# Shaping a minibinder for ribosomal protein uL22

The target is uL22, a protein of the large ribosomal subunit, from Spirochaetales. The binder is a 72-residue miniprotein with three helices.

Target sequence: MLVNRRYTAKGKNLPSSPKKVRPIADNIRGESYIKAIAVLCSMPNKGAKLLEKVVKSAASNAMYHNKNLSEDMIFVKTVMVDDGRRRKKIWPRARGRADRLVNRNCHIFVEVDEKKDIKG

Starting binder: DEENEERLKYFKKFLKKLPKKEFKEVYKVIMKKNKKFIKKYGDELDDEDRKMFIKRINIAKAIHKEYEDEDD

The two are predicted to dock like this:
Amino acid sequence: MLVNRRYTAKGKNLPSSPKKVRPIADNIRGESYIKAIAVLCSMPNKGAKLLEKVVKSAASNAMYHNKNLSEDMIFVKTVMVDDGRRRKKIWPRARGRADRLVNRNCHIFVEVDEKKDIKG
Amino acid sequence: DEENEERLKYFKKFLKKLPKKEFKEVYKVIMKKNKKFIKKYGDELDDEDRKMFIKRINIAKAIHKEYEDEDD
């Protein structure tokens, strides 16, 4: 149940809405690192690019702290996509521009873990 | 634009490095998930985004065809 902080990475206040990122995050949660990266790289979306960076960072952290790990031994354990801060700004009517306020930010948190034959 | 080219080159290299059996599993996952994504969210893609999506799918298909040809 404990989160291994060394096997994690975050992206704060990233320029994509949680609504656009969560479907992509759901597609990679629980997948092996190899499959997750393949899926993300196959997508040109901004959300996929952002997730790719965070997932790669988490895997790099894991492999740095555990030299016995390789990419094929890692899976994506946790992917959380939260709202970024932006709502206190302005409502569209007062500014006369709605498009800028609708573009919400997100926070992405990724944790990877080791695959184990028997745990699965 | 430059980042998209880098990601495309990385994607092709990444797929080609996979063992044949693992590539076939990855290929199925890519095609299934991208097809579902395009079906649900494709209306949000303009023509350029659609082209970029198709280009990536075609790279995966080309690699898959190379493995089929080697078996024969």
């Amino acid at each position: 149940m404990l989160v291994n902080r060394r096997y994690t990475a975050k992206g704060k206040n990233l320029p994509s809405s949680p609504k656009k990122v969560r479907p992509i995050a759901d597609n990679i949660r629980g997948e092996s690192y190899i499959k997750a990266i393949a899926v993300l790289c196959s997508m040109p979306n901004k959300g996929a690019k952002l997730l790719e960076k965070v997932v790669k960072s988490a895997a790099s952290n894991a492999m740095y702290h555990n030299k016995n790990l390789s990419e094929d031994m890692i899976f994506v354990k946790t992917v959380m996509v939260d709202d970024g801060r932006r709502r206190k700004k302005i409502w569209p009517r007062a500014r006369g521009r709605a498009d800028r306020l609708v573009n919400r930010n997100c926070h992405i948190f990724v944790e990877v873990d080791e695959k184990k034959d028997i745990k699965g | 634009d430059e980042e998209n080219e880098e990601r495309l080159k990385y994607f092709k290299k990444f797929l080609k490095k996979l063992p044949k059996k693992e590539f076939k599993e990855v290929y199925k996952v890519i095609m299934k998930k991208n097809k579902k994504f395009i079906k649900k969210y494709g209306d949000e893609l303009d023509d350029e985004d659609r082209k970029m999506f198709i280009k990536r799918i075609n790279i995966a298909k080309a690699i898959h065809k190379e493995y089929e040809d080697e078996d024969d």

The site is a mostly helical surface of the target, running from Pro23 to Lys56 and including a loop at Met43, Pro44 and Asn45. Every structure here is a model, and every verdict on binding comes from a calculation, not an experiment.

Each candidate makes its swaps in the baseline, the best binder so far, and is compared with it. Swapped residues always belong to the binder, and their contact partners to the target.

## 1. Positions 14 and 41

Swapping Phe14 to Met and Tyr41 to Gln is predicted to weaken binding. On helix 1, Phe14 covers the target's Ile34, Ile37 and Ala38, while methionine keeps only the isoleucines. On helix 2, glutamine loses the tyrosine's contact with Pro23, and the binder shifts. Flat rings may suit these nonpolar surfaces better than flexible chains. The starting design remains the baseline.

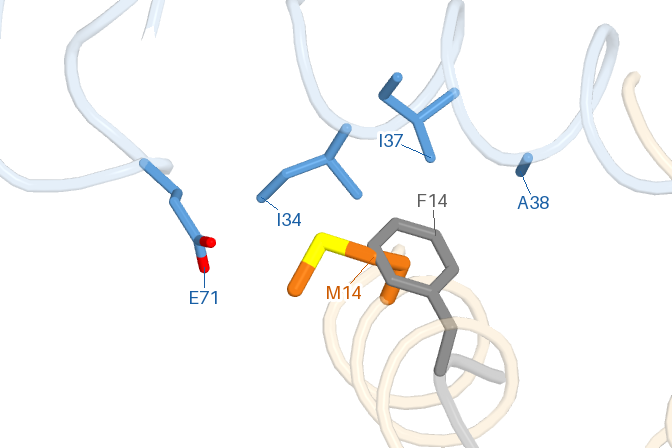
Phe14 to Met, with the old side chain gray, the new one orange, and target residues including Ile34, Ile37 and Ala38 blue. In every panel, a dashed line is a polar contact in that particular model; some don't hold up in repeat predictions, and the text doesn't count them.

## 2. Positions 3, 14 and 33

With Glu3 to Ile, Phe14 to Pro and Lys33 to Arg, predicted affinity is far lower. No reliable complex emerges, so the new contacts are unknown. Isoleucine cannot replace Glu3's salt bridge to the target's Lys49, and proline probably distorts helix 1 as well as removing a ring. The change at Lys33, on helix 2, cannot be judged separately.

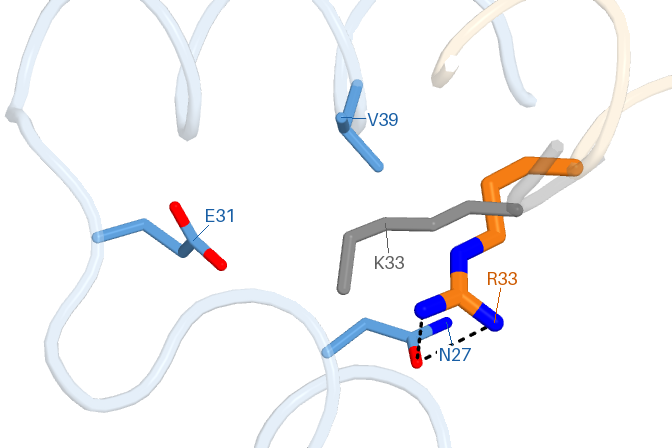
Lys33 to Arg beside the target's Asn27, Glu31 and Val39.

## 3. Positions 22 and 33

Glu22 to Ile and Lys33 to Leu send computed binding sharply down, leaving the binder's placement uncertain. Both sit on helix 2. Glu22 only grazes the target's Ile34, but Lys33 lies against Val39, forms a salt bridge with Glu31 and hydrogen-bonds to the Asn27 backbone. Leucine can make neither polar link, which is the likelier cost.

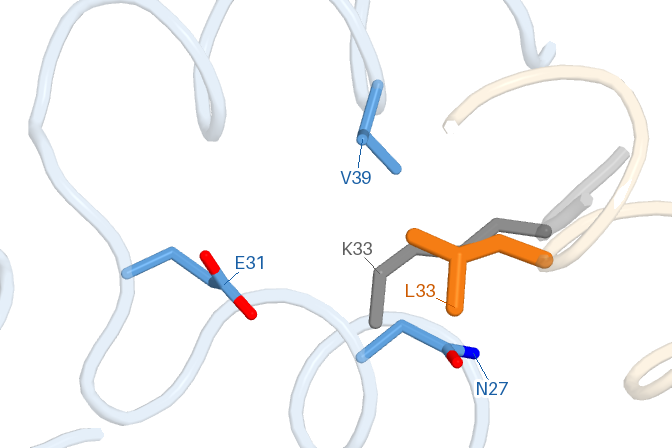
Lys33 to Leu near the target's Asn27, Glu31 and Val39.

## 4. Positions 7 and 30

When Arg7 goes to Ala and Ile30 to Val, the modelled interaction gets stronger. Alanine gives up helix 1's salt bridge to the target's Glu52 and its hydrogen bonds to the Leu40 and Met43 backbone. On helix 2, the smaller Val30 touches Val39 as well as Ala38, and the binder's Phe37 now reaches Pro23. A snugger fit may outweigh the lost polar links. This candidate becomes the baseline.

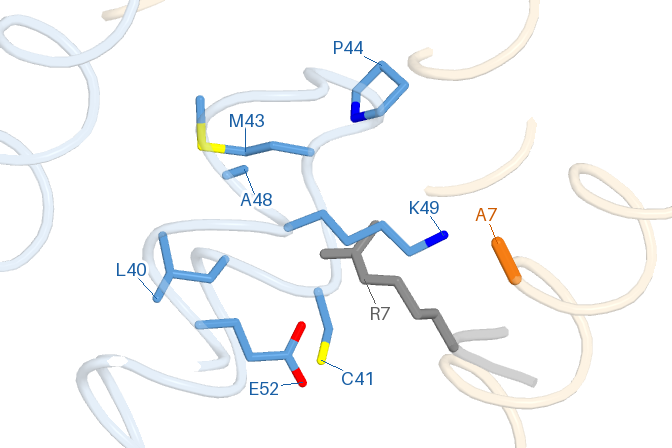
Arg7 to Ala facing the target's Leu40, Met43, Lys49 and Glu52.

## 5. Positions 14, 33 and 49

Predicted affinity is lower after Phe14 to Tyr, Lys33 to Val and Asp49 to Leu. Tyr14 adds a hydrogen bond to the target's Ile34 backbone, and Leu49, on helix 3, settles against Pro44 and Asn45. Val33 gains Met43 but forfeits the Glu31 salt bridge and the Asn27 hydrogen bond. As in candidate 3, losing the lysine's charged tip is a plausible cause.

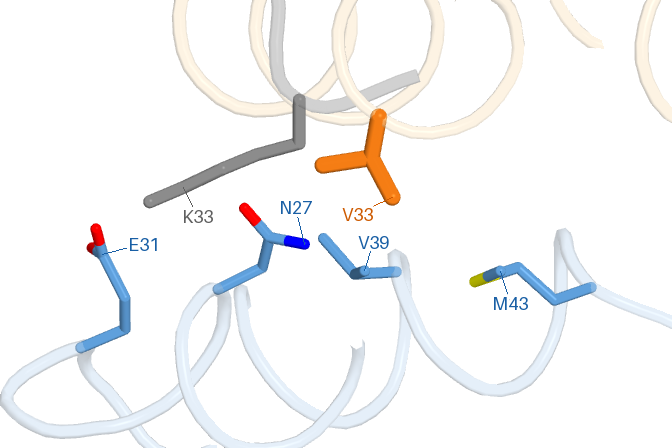
Lys33 to Val among the target's Asn27, Glu31, Val39 and Met43.

## 6. Positions 26, 37 and 52

Val26 to Ile, Phe37 to Leu and Met52 to Leu are predicted to weaken binding greatly, and the model finds no convincing arrangement. In the baseline, Val26 brushes the target, Met52 on helix 3 touches Pro44, and Phe37 on helix 2 spans Pro23, Ile24 and Met43. All three replacements are nonpolar, so shape may be the problem, perhaps the loss of the broad ring.

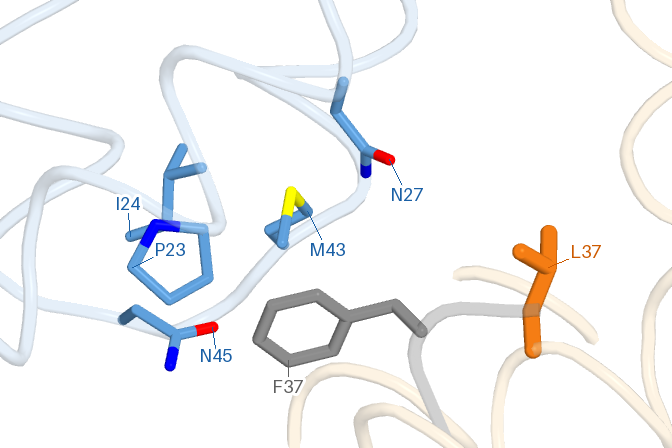
Phe37 to Leu, overlaid on the baseline's pose, near the target's Pro23, Ile24 and Met43.

## 7. Positions 10 and 14

Tyr10 to Lys with Phe14 to Tyr leaves computed binding about level. On helix 1, Tyr10 rests on the target's Cys41 and hydrogen-bonds to Lys56. Lysine trades these for a salt bridge with Glu52, but brings its positive charge close to Lys56. Tyr14 again bonds to the Ile34 backbone. Gains and losses may cancel, and the baseline stands.

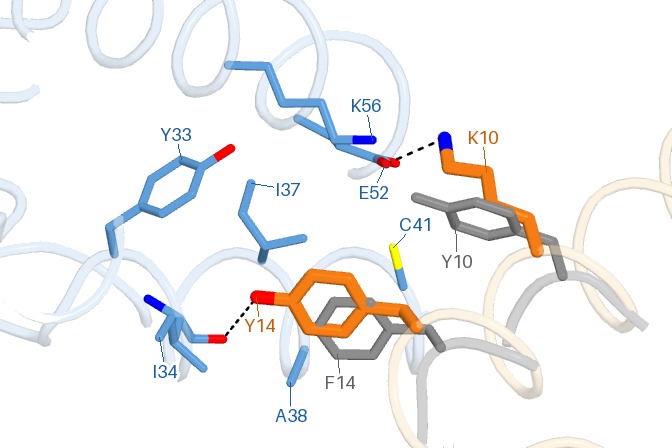
Phe14 to Tyr and Tyr10 to Lys, with the target's Ile34, Cys41, Glu52 and Lys56.

## 8. Positions 14, 53 and 56

The modelled interaction gets much weaker with Phe14 to Val, Phe53 to Trp and Arg56 to Tyr. Valine touches the target's Ile34 but no longer covers Ile37 and Ala38. On helix 3, Trp53 keeps Pro44 but loses Met43, and Tyr56 lacks the arginine's hydrogen bond to the Cys41 backbone. The binder moves, possibly because helix 1 loses bulk while helix 3 gains it.

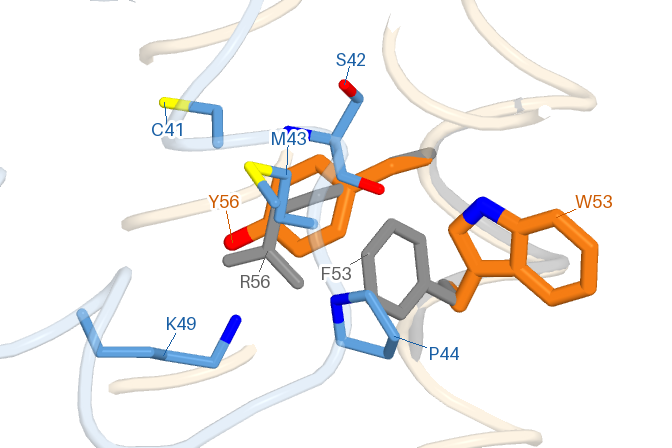
Arg56 to Tyr and Phe53 to Trp, with the old binder overlaid on the new pose, by the target's Cys41 to Pro44.

## 9. Positions 14, 22 and 41

For Phe14 to Trp, Glu22 to Arg and Tyr41 to Trp, computed binding falls steeply. The original rings lie on the target's Ile37 and Ala38, and on Pro23, respectively. Tryptophan may be too large at either place, though without a trustworthy structure this remains a guess.

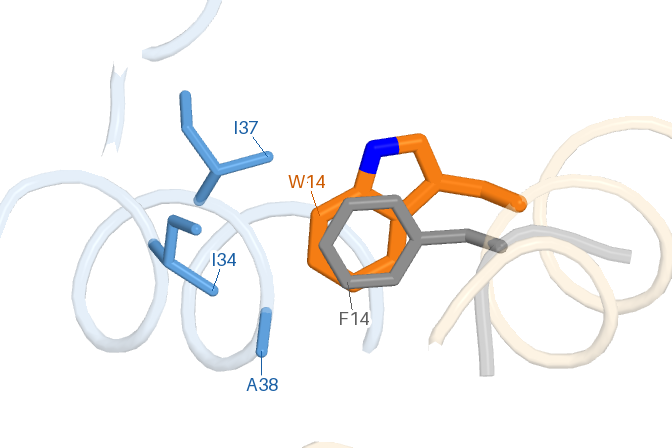
Phe14 to Trp beside the target's Ile34, Ile37 and Ala38.

## 10. Positions 1 and 57

Asp1 to Ser and Ile57 to Met are predicted to strengthen binding. Neither the N-terminal residue nor position 57, on helix 3, holds a steady target contact before or after. The binder's neighboring Arg56 gains a hydrogen bond to the target's Met43 backbone, so the effect may be indirect, but the contacts explain little. Both swaps enter the baseline.

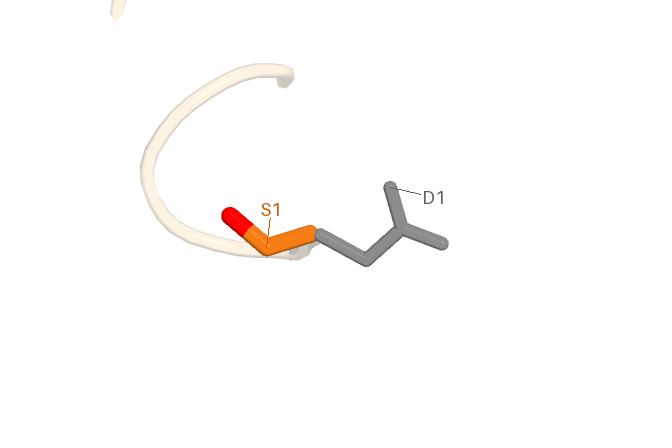
Asp1 to Ser, with no target residue near enough to draw.

## 11. Positions 7 and 56

Ala7 back to Arg, together with Arg56 to Asn, makes the modelled interaction weaker. Arg7 recovers its links to the target's Leu40, Met43 and Glu52. The short Asn56 bonds to the Ser42 backbone instead of Cys41 and Met43, and no longer reaches Pro44. Either swap could be responsible, but recovering Arg7's contacts does not rescue the pair.

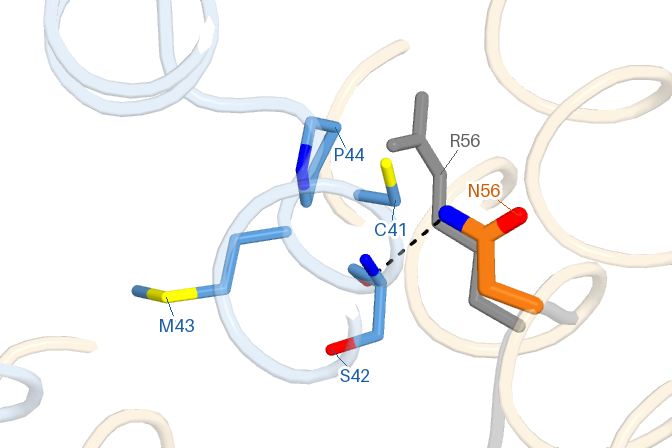
Arg56 to Asn beside the target's Cys41, Ser42, Met43 and Pro44.

## 12. Positions 37, 49 and 68

Predicted affinity is higher with Phe37 to Tyr, Asp49 to Leu and Glu68 to Asp. Tyr37 keeps a ring against the target's Pro23 and Met43, lets go of Ile24 and adds a hydrogen bond to Asn45. Leu49 gives Pro44 a nonpolar neighbor in place of a charged one. Position 68, late in helix 3, makes no steady contact. The first two swaps offer plausible explanations, though neither is isolated, and all three join the baseline.

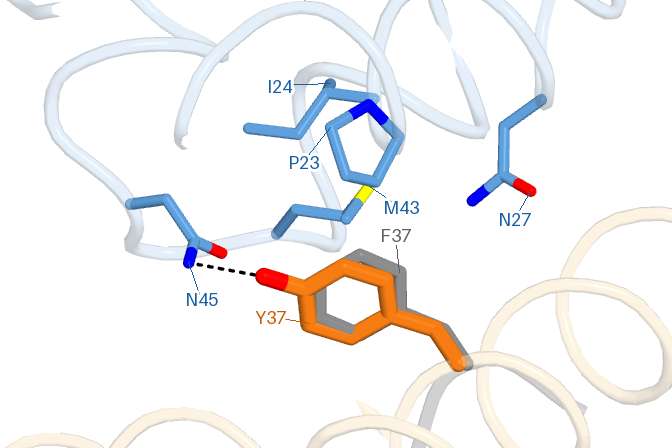
Phe37 to Tyr near the target's Pro23, Met43 and Asn45.

## 13. Positions 2 and 56

After Glu2 to Arg and Arg56 to Asn, predicted affinity is essentially unchanged. Position 2, at the start of helix 1, stays off the target. Asn56 again bonds to the Ser42 backbone, while the binder's Tyr10 gains a hydrogen bond to the target's Glu52. Asparagine's tolerance here casts suspicion on Arg7 in candidate 11, although the baselines differ. Neither swap is kept.

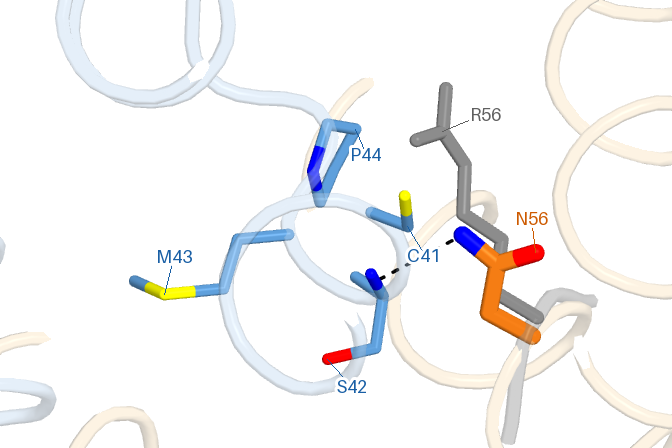
Arg56 to Asn along the target's Cys41 to Pro44.

## 14. Positions 3, 10 and 11

Glu3 to Asp, Tyr10 to Phe and Phe11 to Tyr, all on helix 1, scarcely move computed binding. Asp3 drops a faint contact with the target's Lys49. Phe10 loses the Lys56 hydrogen bond but stays on Cys41, and Tyr11 adds Ala38 to its contacts with Cys41 and Ser42. These rings seem to work with or without a hydroxyl. The baseline is retained.

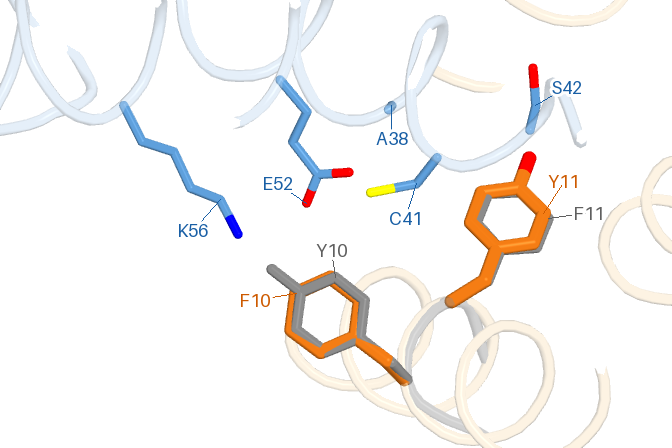
Phe11 to Tyr and Tyr10 to Phe by the target's Ala38, Cys41, Ser42 and Lys56.

## 15. Positions 11, 14 and 49

Phe11 to Ile, Phe14 to Tyr and Leu49 to Ile give a far lower predicted affinity. Ile11 still touches the target's Cys41 and Ser42, but Ile49 loses Pro44. The binder shifts: Tyr14 bonds to the target's Glu71, and the binder's Val29 and Val30 lose their hold on Lys35, Ala38 and Val39. Since Tyr14 is tolerated in candidate 7, the isoleucines, which branch close to the backbone, are likelier causes.

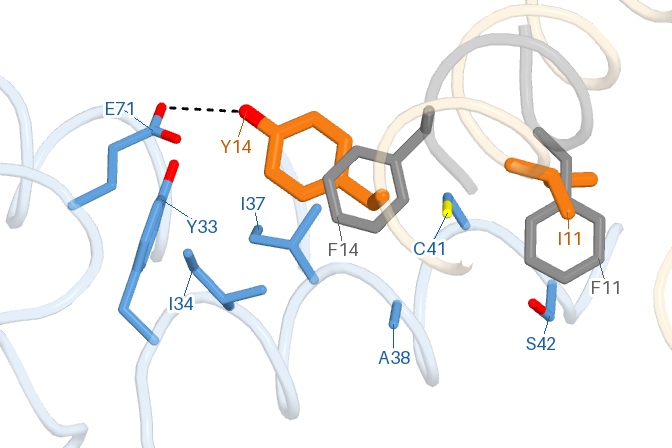
Phe14 to Tyr and Phe11 to Ile with the target's Ile37, Ala38, Cys41, Ser42 and Glu71.

## 16. Positions 29 and 34

With Val29 to Gln and Asn34 to Asp, the modelled interaction becomes much weaker, and no dependable pose remains. On helix 2, Val29 leans on the target's Lys35 and Asn34 hydrogen-bonds to Ser42. Glutamine makes a nonpolar contact polar, while aspartate may bury a charge and cannot donate a side-chain hydrogen bond. Either could be costly.

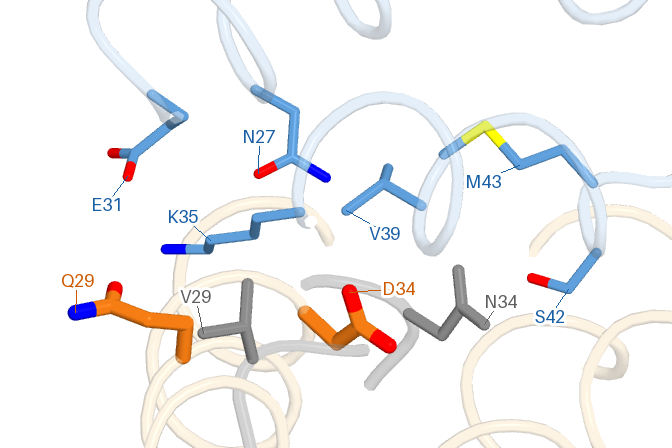
Val29 to Gln and Asn34 to Asp near the target's Lys35, Val39 and Ser42.

## 17. Positions 10, 14 and 53

Computed binding goes down heavily with Tyr10 to Leu, Phe14 to Tyr and Phe53 to Trp. The binder has no credible placement. Position 10 has accepted other side chains and position 14 has accepted tyrosine, whereas Trp53 also appears in candidate 8's large drop. It may crowd the target's Met43 to Asn45 loop, where Phe53 lies, although it is never tested alone.

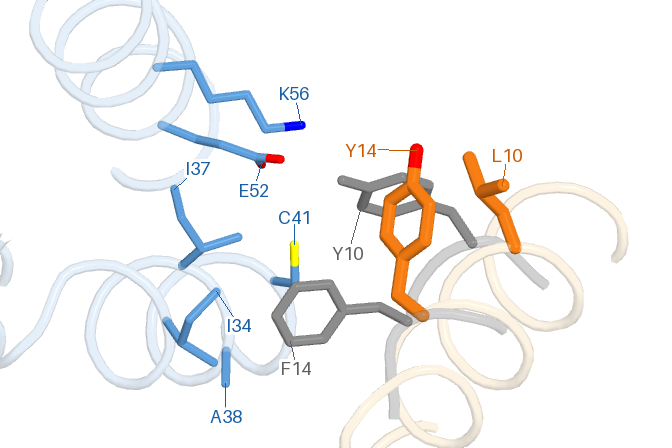
Phe14 to Tyr and Tyr10 to Leu, overlaid on the baseline's pose, near the target's Ile37, Ala38, Cys41 and Lys56.

## 18. Positions 2 and 26

Glu2 to Arg and Val26 to Ala make little difference to predicted affinity. Arg2 has no steady partner. On helix 2, Val26 only skims the target's Ile34, Lys35 and Ala38, and alanine still skims the last two. Little seems to depend on these side chains, and the baseline holds.

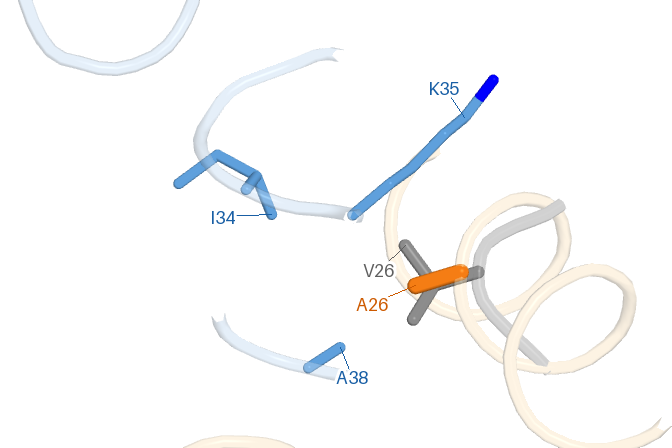
Val26 to Ala beside the target's Ile34, Lys35 and Ala38.

## 19. Positions 22 and 56

The modelled interaction stays about as strong with Glu22 to Gln and Arg56 to Asn. Gln22 sits more firmly on the target's Ile34, and Asn56 repeats its bond to the Ser42 backbone. The binder's Tyr10 again picks up Glu52, perhaps offsetting the arginine's lost contacts. The baseline is unchanged.

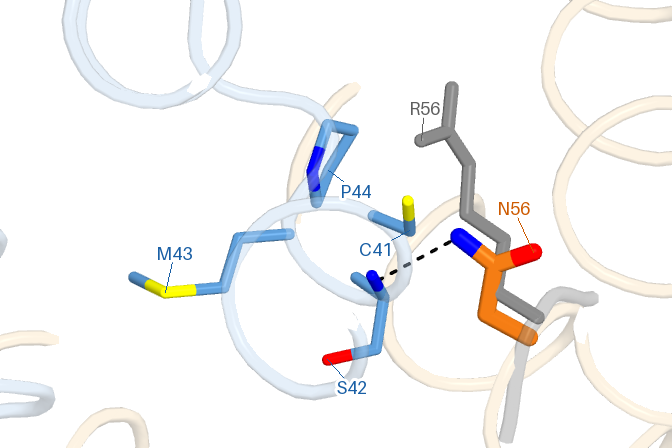
Arg56 to Asn facing the target's Cys41, Ser42, Met43 and Pro44.

## What this target wants from a binder

Candidate 12 is the best overall, with a confidently modelled interface and a predicted affinity far above the starting design's. It carries Ser1, Ala7, Val30, Tyr37, Leu49, Met57 and Asp68.

Final binder: SEENEEALKYFKKFLKKLPKKEFKEVYKVVMKKNKKYIKKYGDELDDELRKMFIKRMNIAKAIHKEYDDEDD

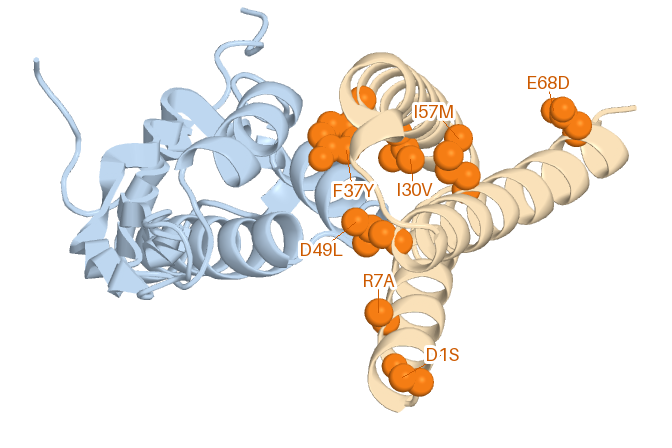
The final complex, with the target pale blue, the binder pale orange and side chains that differ from the start as orange spheres.

On helix 1, the predictions favor phenylalanine-sized rings at positions 11 and 14, covering the target's Ile37, Ala38, Cys41 and Ser42. Position 10 is more forgiving, and alanine appears preferable to arginine at 7.

On helix 2, they favor valines at 29 and 30 against the target's Lys35, Ala38 and Val39, lysine at 33 for Glu31 and Asn27, and neutral asparagine at 34 for Ser42. Tyrosines at 37 and 41 cover Pro23, with the first also bonding to Asn45.

On helix 3, the binder's Leu49, Met52 and Phe53 give the target's Pro44 nonpolar surroundings, while position 56 accepts arginine or asparagine, both of which hydrogen-bond to the target's backbone.

Because the swaps come in groups, individual preferences remain inferences. The predictions argue against replacing the interface rings with tryptophan, putting aliphatic residues at 11, 14 or 37, removing the charge at 33, or combining a polar residue at 29 with an acidic one at 34.